The target is a transglycosylase SLT domain-containing protein from a Chloroflexota bacterium, and the sequence shown may be a single domain of it.

Target: MVLAEPRLREVLRAAGWPRSELDNAVTIAFHESRWNPRAINSDDPSGGSYGLFQINGWWKYFGEDEVGERFDPVLAVRPLYNARYALRIWRKSGWKPWSTKRFI

The starting design is a 94-residue minibinder: SEEEDREYEELSEIIKEYYPSFDKKGRRKMMAAFLQGGVDPFSDEGKKVLKAVLKEHKKDPTDESLRKVLKKFGVSESKQEKVIKNVFAVVKSQ

A model of the two together, with the target as the first chain:
Amino acid sequence: MVLAEPRLREVLRAAGWPRSELDNAVTIAFHESRWNPRAINSDDPSGGSYGLFQINGWWKYFGEDEVGERFDPVLAVRPLYNARYALRIWRKSGWKPWSTKRFI
Amino acid sequence: SEEEDREYEELSEIIKEYYPSFDKKGRRKMMAAFLQGGVDPFSDEGKKVLKAVLKEHKKDPTDESLRKVLKKFGVSESKQEKVIKNVFAVVKSQ
């Protein structure tokens, strides 16, 4: 079920996103998934893209080395899990991994 | 959340019904097979798709039989191929 913006903001706060980035995260999530935590793009040859932030399956294999934790696709459609993993990526690299950063 | 954990455990028990020899790791791999194939098995519709695919695999474990089931549920051809490949890979690995 698609999240309403107030609910999405609750999820982002619970995930630990800094207040200064909440508007950016809301915008990125809109352009990635239209705020649908169940969004799955399986056509991506690099392992698919999952959930609110369309996190790539690449992170299943390289997440341990990159951010200290592997991305788990089974949990990827949980709003809080996806938002927390996106925060791990963001803390390392900012918005660089998201081409949708052009909208913020 | 407790609801998401209940959804996970419910789906795990459904998979166990069709594949009683799968342990928790094997059942998790089957969930991932559908997710990575583009079918969300935790949704109401995706759960029905998973049940139908696993039931048909037990009866007639062929690409053609699974393709017909997936097509019946309106699953796109590209997703059909991925789900079929993934399901057979999980079963083979067990």
């Amino acid at each position: 079920m698609v999240l309403a913006e107030p609910r999405l903001r609750e999820v982002l706060r619970a995930a630990g996103w800094p207040r200064s980035e909440l508007d950016n995260a809301v915008t990125i999530a809109f352009h990635e998934s239209r705020w649908n935590p169940r969004a799955i793009n399986s056509d991506d040859p690099s392992g698919g893209s999952y959930g609110l932030f369309q996190i790539n399956g690449w992170w299943k294999y390289f997440g341990e080395d990159e951010v200290g934790e592997r991305f788990d696709p089974v949990l990827a459609v949980r709003p809080l899990y996806n938002a927390r993993y996106a925060l791990r990526i963001w803390r390392k690299s900012g918005w660089k991994p998201w081409s949708t950063k052009r909208f913020i | 959340s407790e609801e998401e954990d209940r959804e996970y455990e419910e789906l795990s028990e459904i998979i166990k019904e069709y594949y009683p020899s799968f342990d928790k790791k094997g059942r998790r791999k089957m969930m991932a097979a559908f997710l990575q194939g583009g079918v969300d098995p935790f949704s109401d519709e995706g759960k029905k798709v998973l049940k139908a695919v696993l039931k048909e695999h037990k009866k007639d474990p062929t690409d053609e039989s699974l393709r017909k089931v997936l097509k019946k549920f309106g699953v796109s051809e590209s997703k059909q191929e991925k789900v079929i490949k993934n399901v057979f890979a999980v079963v083979k690995s067990q």

The site is a patch of helices and loops. At the start, the binder's Y8, R28, M31, L35 and F42 gather around target V74, while polar contacts reach target R38, S42, D43, D72 and R78. Every structure and binding outcome here is a computed prediction, with no measurement behind it. Each trial makes one change to the incumbent, the best design so far.

## Trial 1: G38F

Q: Binder G38, in a loop, only grazes target I40 and S42. Is the G38F variant predicted to lose affinity?

A: No, it gains predicted affinity and becomes the incumbent. The new ring lies against target I40, S42, G47 and G48, and binder Q36 now packs and hydrogen-bonds with target K60. Binder K82 loses its links to target S42 and D43, but covering this loop surface, where glycines leave room for a ring, probably outweighs that.

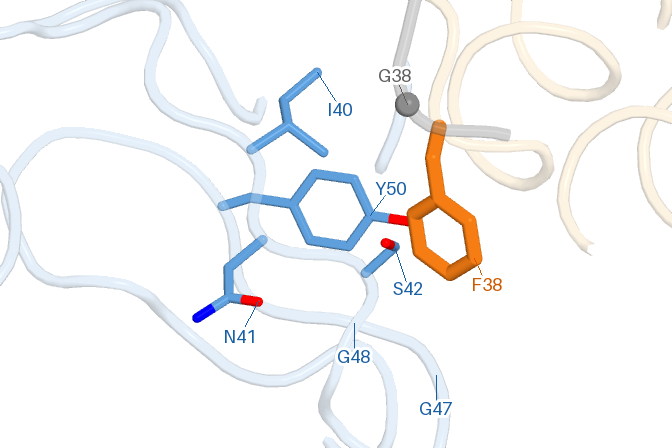
G38F beside target I40, S42, G47 and G48, with the old side chain gray, the new one orange and target residues blue. The close-ups each come from a single predicted structure, whose polar contacts are dashed; the text goes by what most predictions agree on, which may be fewer bonds.

## Trial 2: R28Q

Q: Binder R28, in helix 2, forms a salt bridge with target D72 and rests on V74. Does R28Q sacrifice predicted binding strength?

A: Yes, a great deal of it. The variant cannot be placed on the target with confidence. Glutamine is shorter and neutral, so losing the charge pair with D72 is the likely cause.

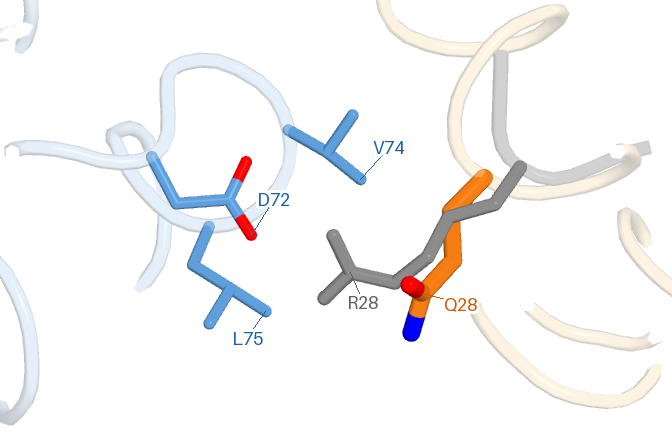
R28Q with target D72, V74 and L75.

## Trial 3: Q36H

Q: Binder Q36, in helix 2, hydrogen-bonds to target K60 and packs against K60 and P73. Does Q36H strengthen binding in the model?

A: No, modelled binding gets much weaker, and no reliable pose emerges. A rigid ring may be unable to meet the lysine as the flexible amide does.

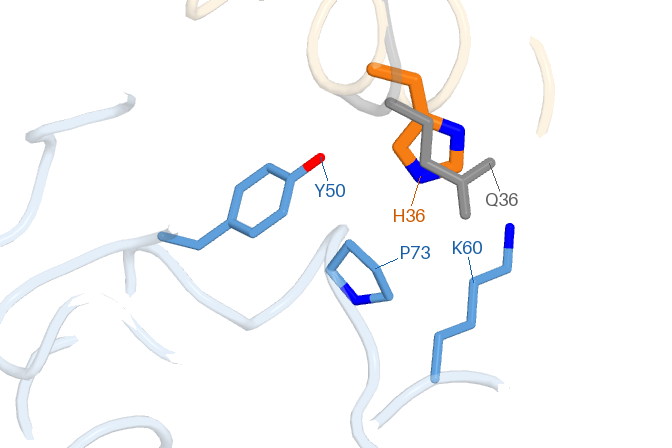
Q36H with target Y50, K60 and P73.

## Trial 4: Q36D

Q: Suppose Q36D were introduced instead, replacing the glutamine that touches target K60 and P73. What would happen to binding?

A: It is predicted to improve, and the change is kept. The hydrogen bond to K60 becomes a salt bridge, and binder L35 gains contact with target P73. A negative charge probably suits the lysine better than either amide or histidine.

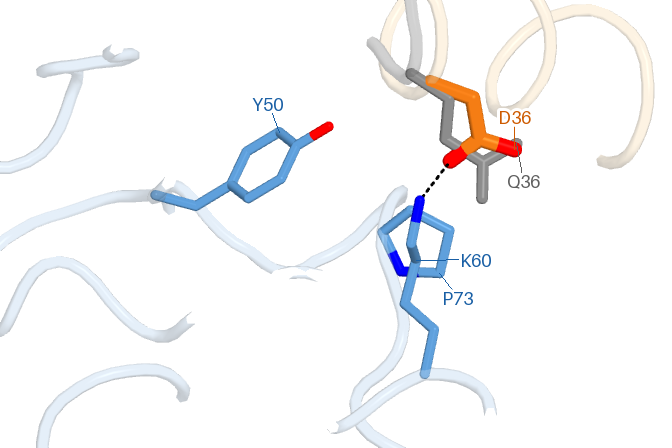
Q36D with target Y50, K60 and P73.

## Trial 5: L35M

Q: Binder L35, in helix 2, lies against target P73 and V74, and its backbone hydrogen-bonds to target Y50. Is the L35M variant expected to lose affinity?

A: No, it gains a great deal of predicted affinity and takes over as incumbent. Methionine keeps the backbone bond and the P73 contact, but packs on Y50 in place of V74. Binder F42 also gains a backbone hydrogen bond to target R38. An unbranched, flexible chain likely reaches the tyrosine ring more easily than leucine can.

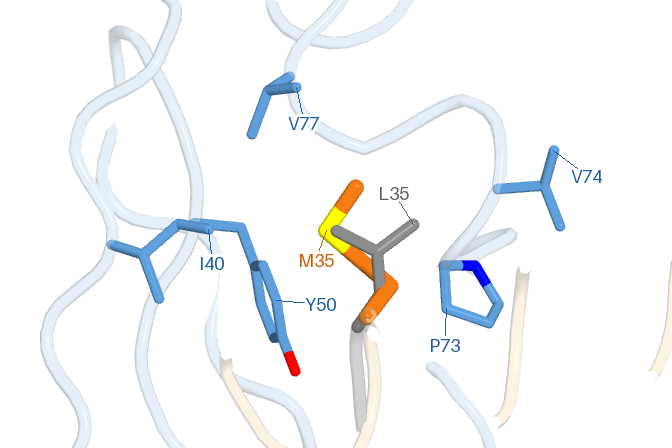
L35M with target Y50, P73 and V74.

## Trial 6: E4H

Q: Binder E4, in helix 1, lies against target R78 and hydrogen-bonds to it through the backbone. Does E4H sacrifice binding strength in the prediction?

A: Yes, predicted strength falls sharply, and the binder's placement becomes uncertain. Histidine removes a negative charge near the arginine and adds a stiff ring, and either could be responsible.

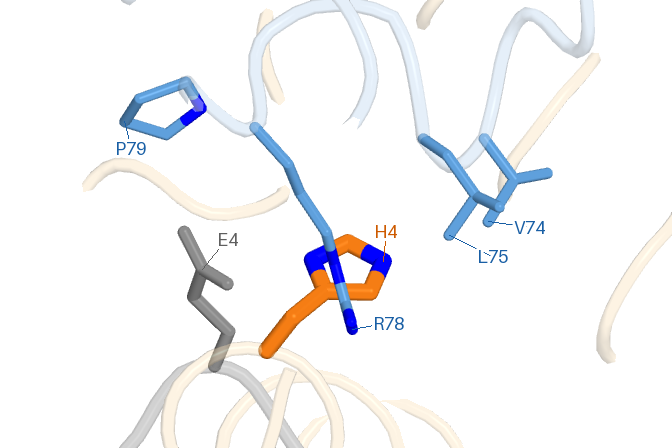
E4H laid onto the earlier design's pose, near target R78 and P79.

## Trial 7: M35I

Q: Binder M35 packs against target Y50 and P73, with its backbone bonded to Y50. Is M35I predicted to strengthen binding?

A: No, modelled binding gets much weaker. Isoleucine keeps those contacts and adds target V74, while binder D36 loses touch with P73. The contacts hardly explain so large a drop, though branching close to the backbone may fit this spot poorly.

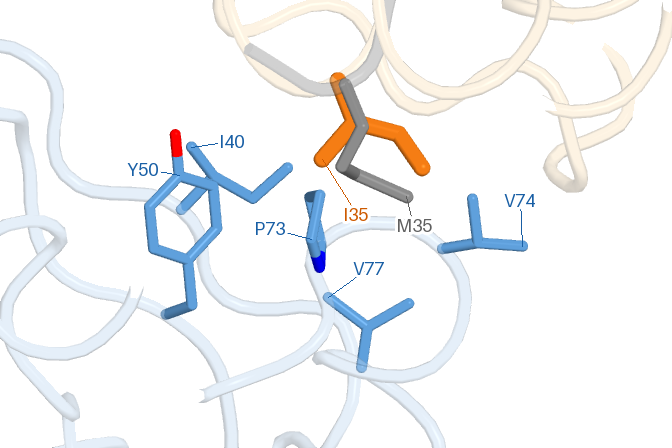
M35I with target Y50, P73 and V74.

## Trial 8: E4S

Q: Suppose E4S put a small polar residue in place of the binder glutamate that leans on target R78. What would happen to binding?

A: It would probably weaken, according to the model. Serine keeps the packing and backbone bond with R78, although binder F42 loses its backbone bond to target R38. The missing negative charge may matter, even though E4 forms no modelled salt bridge.

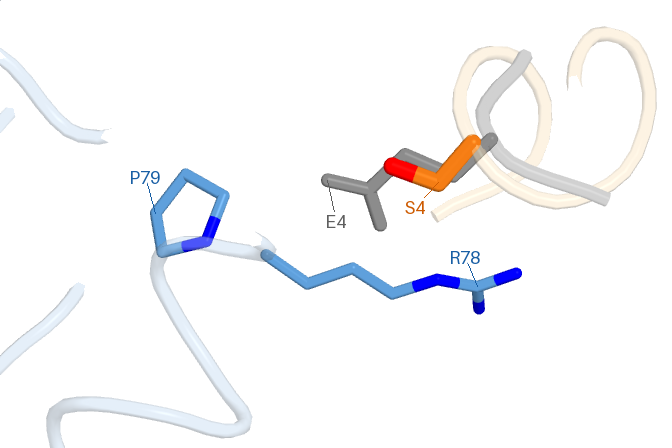
E4S with target R78 and P79.

## Trial 9: E4Q

Q: E4Q swaps the acid of binder E4, beside target R78, for an amide. Is this variant predicted to lose affinity?

A: Yes, predicted affinity is lost, although the contacts with R78 remain. Glutamine has nearly the shape of glutamate, so the comparison points to charge as the useful feature here.

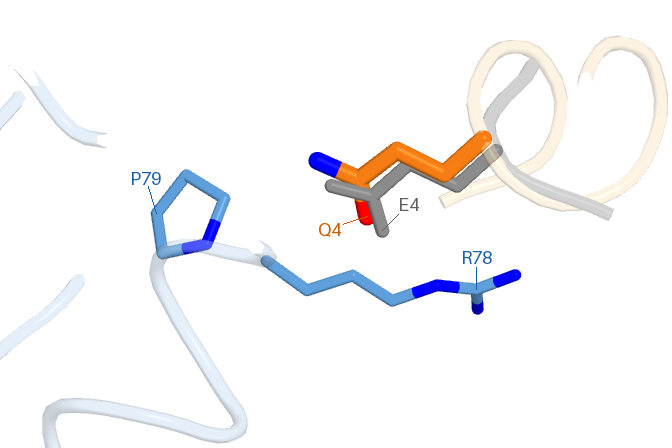
E4Q with target R78 and P79.

## Trial 10: M31H

Q: Binder M31, in helix 2, sits against target V74. Does M31H sacrifice computed binding strength?

A: Yes, computed strength drops steeply, and no dependable pose is found. Valine's side chain offers no hydrogen-bonding partner, so a polar ring is probably a poor substitute for greasy, adaptable methionine.

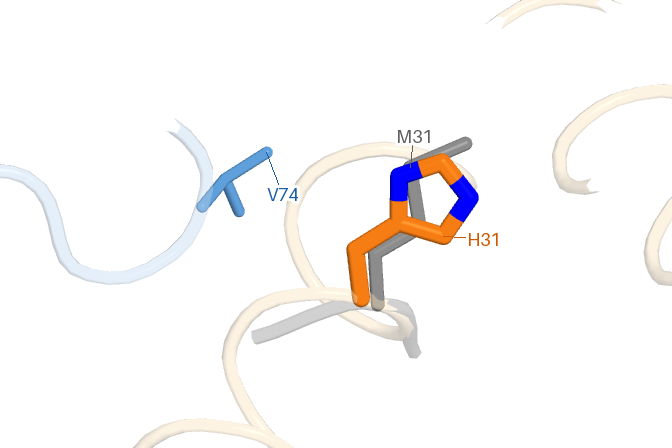
M31H with target V74.

## Trial 11: K79S

Q: Binder K79, in helix 5, just brushes target S42. Does K79S strengthen modelled binding?

A: No, modelled binding stays about the same, and the incumbent stands. Serine makes equally slight contact, suggesting that this side chain contributes little. Binder F42 loses its backbone bond to target R38 at no evident cost, so that bond alone is unlikely to explain other outcomes.

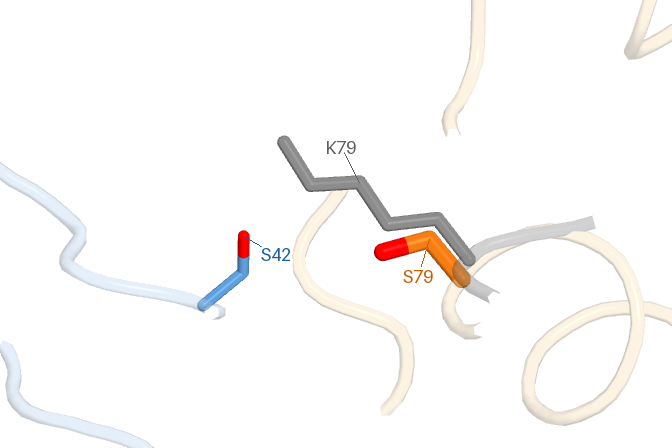
K79S with target S42.

## Trial 12: A32M

Q: Binder A32, in helix 2, makes only glancing contact with target P73 and V74. Suppose A32M were introduced: what would happen to binding?

A: It is expected to weaken. Methionine does pack on both residues, so added contact is no guarantee of a gain. The larger side chain may crowd a patch that its binder neighbours already cover.

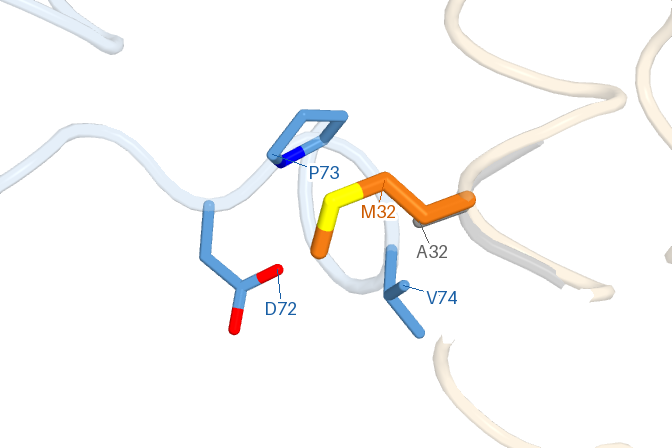
A32M with target D72, P73 and V74.

## Trial 13: E4R

Q: E4R reverses the charge of binder E4, which packs and backbone-bonds with target R78. Is this variant predicted to lose affinity?

A: Yes, much of its predicted affinity is lost, along with any trustworthy pose. Repulsion between the arginines is the likely reason, in keeping with the milder losses from neutral serine and glutamine.

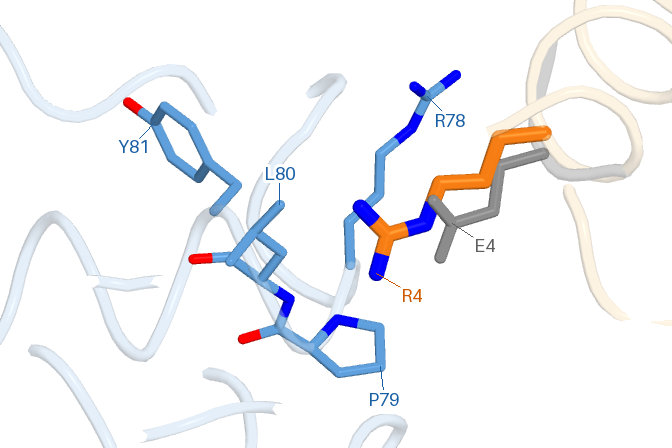
E4R laid onto the earlier design's pose, near target R78, P79, L80 and Y81.

## Trial 14: M35R

Q: M35R replaces the binder methionine lying on target Y50 and P73. Does it sacrifice predicted binding strength?

A: Yes, heavily, and the model settles on no clear arrangement. Arginine is unbranched like methionine, but its bulky charged tip probably suits these ring surfaces badly, especially with target K60 nearby.

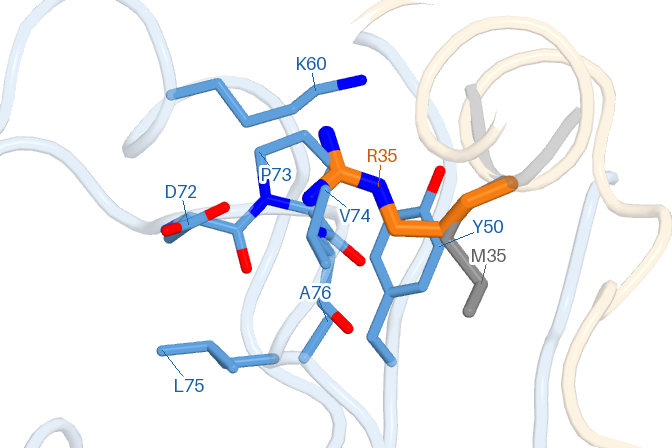
M35R laid onto the earlier design's pose, near target Y50, K60, P73 and V74.

## Trial 15: D40W

Q: Binder D40, in a loop, forms a salt bridge with target R38. Is D40W expected to strengthen binding?

A: No, predicted binding gets far weaker, and the pose is left in doubt. Tryptophan removes the charge pair and adds considerable bulk; this trial cannot separate the two effects.

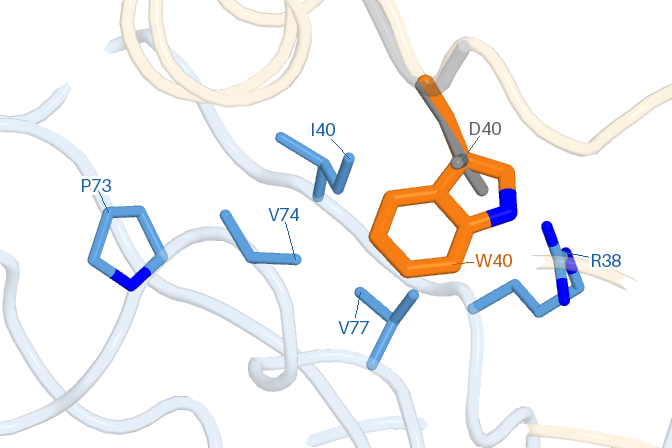
D40W laid onto the earlier design's pose, near target R38, I40 and V77.

## Trial 16: S43R

Q: Binder S43, also in a loop, scarcely reaches target R38. Suppose S43R were introduced: what would happen to binding?

A: It is predicted to weaken greatly. The new arginine packs against R38, bringing like charges close together. Binder M35 gains contact with target V77 and binder F42 loses its backbone bond to R38, but repulsion is the most plausible cause.

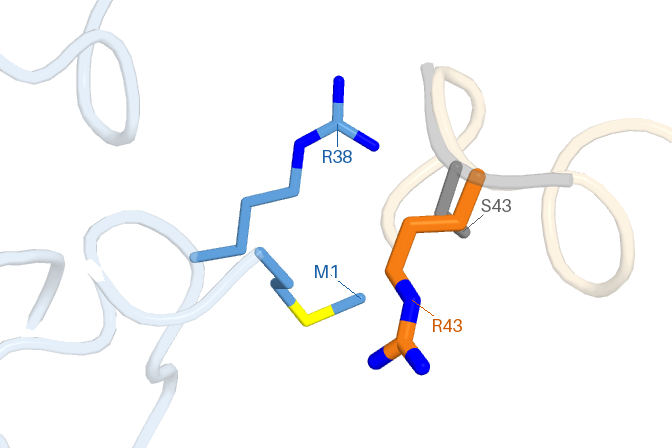
S43R with target M1 and R38.

## Trial 17: F42W

Q: Binder F42, a loop residue, rests on target V74 and hydrogen-bonds through its backbone to target R38. Is the F42W variant predicted to lose affinity?

A: Yes, predicted affinity is lost. Tryptophan keeps the R38 bond but trades packing on V74 for a hydrogen bond to that residue's backbone. Binder M35 and D40 gain contacts with target V77 and I40, respectively, yet these apparently do not make up for phenylalanine's nonpolar fit on the valine.

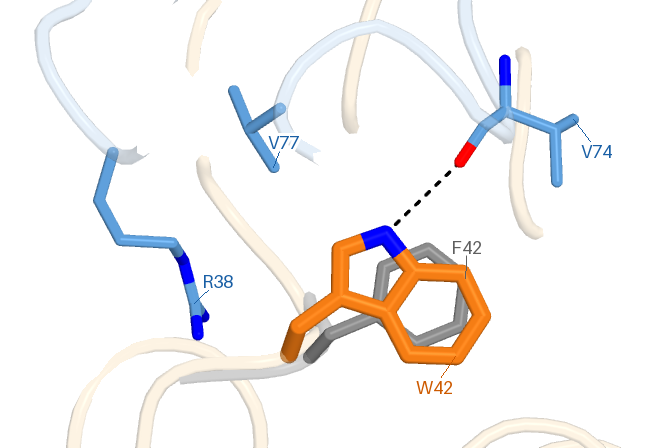
F42W with target R38, V74 and V77.

## The overall best design

The best design is the incumbent from trial 5, carrying G38F, Q36D and L35M. It is predicted to bind far better than the start, and its interface is modelled with confidence.

Final design: SEEEDREYEELSEIIKEYYPSFDKKGRRKMMAAFMDGFVDPFSDEGKKVLKAVLKEHKKDPTDESLRKVLKKFGVSESKQEKVIKNVFAVVKSQ

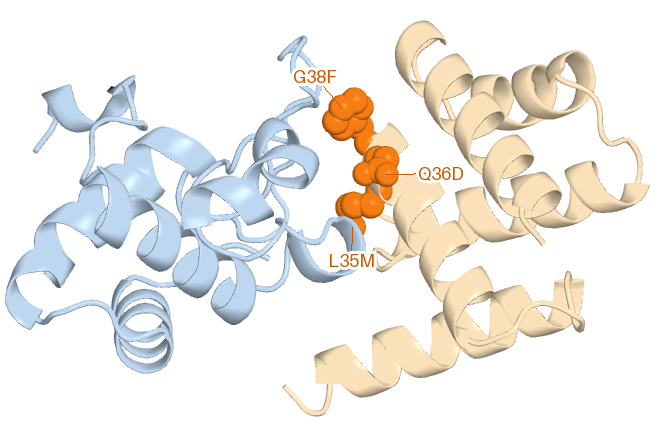
The whole final complex, with the target pale blue, the binder pale orange and the side chains that differ from the start as orange spheres.

## What this target wants

The predictions favor a nonpolar centre flanked by matched charges. Binder M31 and F42 cover target V74, along with the untested Y8. At binder position 35, against target Y50 and P73, methionine does better than leucine, isoleucine or arginine. Phenylalanine at binder 38 covers the target loop at I40, S42, G47 and G48, while binder 32 does better as alanine than as methionine.

Around that centre, the predictions favor acidic binder residues facing the target's positive charges: D36 at K60, D40 at R38 and E4 near R78, where the untested D5 also forms a salt bridge. Target D72 calls for a positive partner, supplied by binder R28. Binder 79 appears tolerant, at least of serine.

The changes to avoid, by these predictions, are those that remove the favorable charges, place arginine near target R38 or R78, or put histidine at binder 31 or 36. Extra bulk also calls for care: it helps at binder 38, but hurts at 32 and 42, beside the already covered target V74.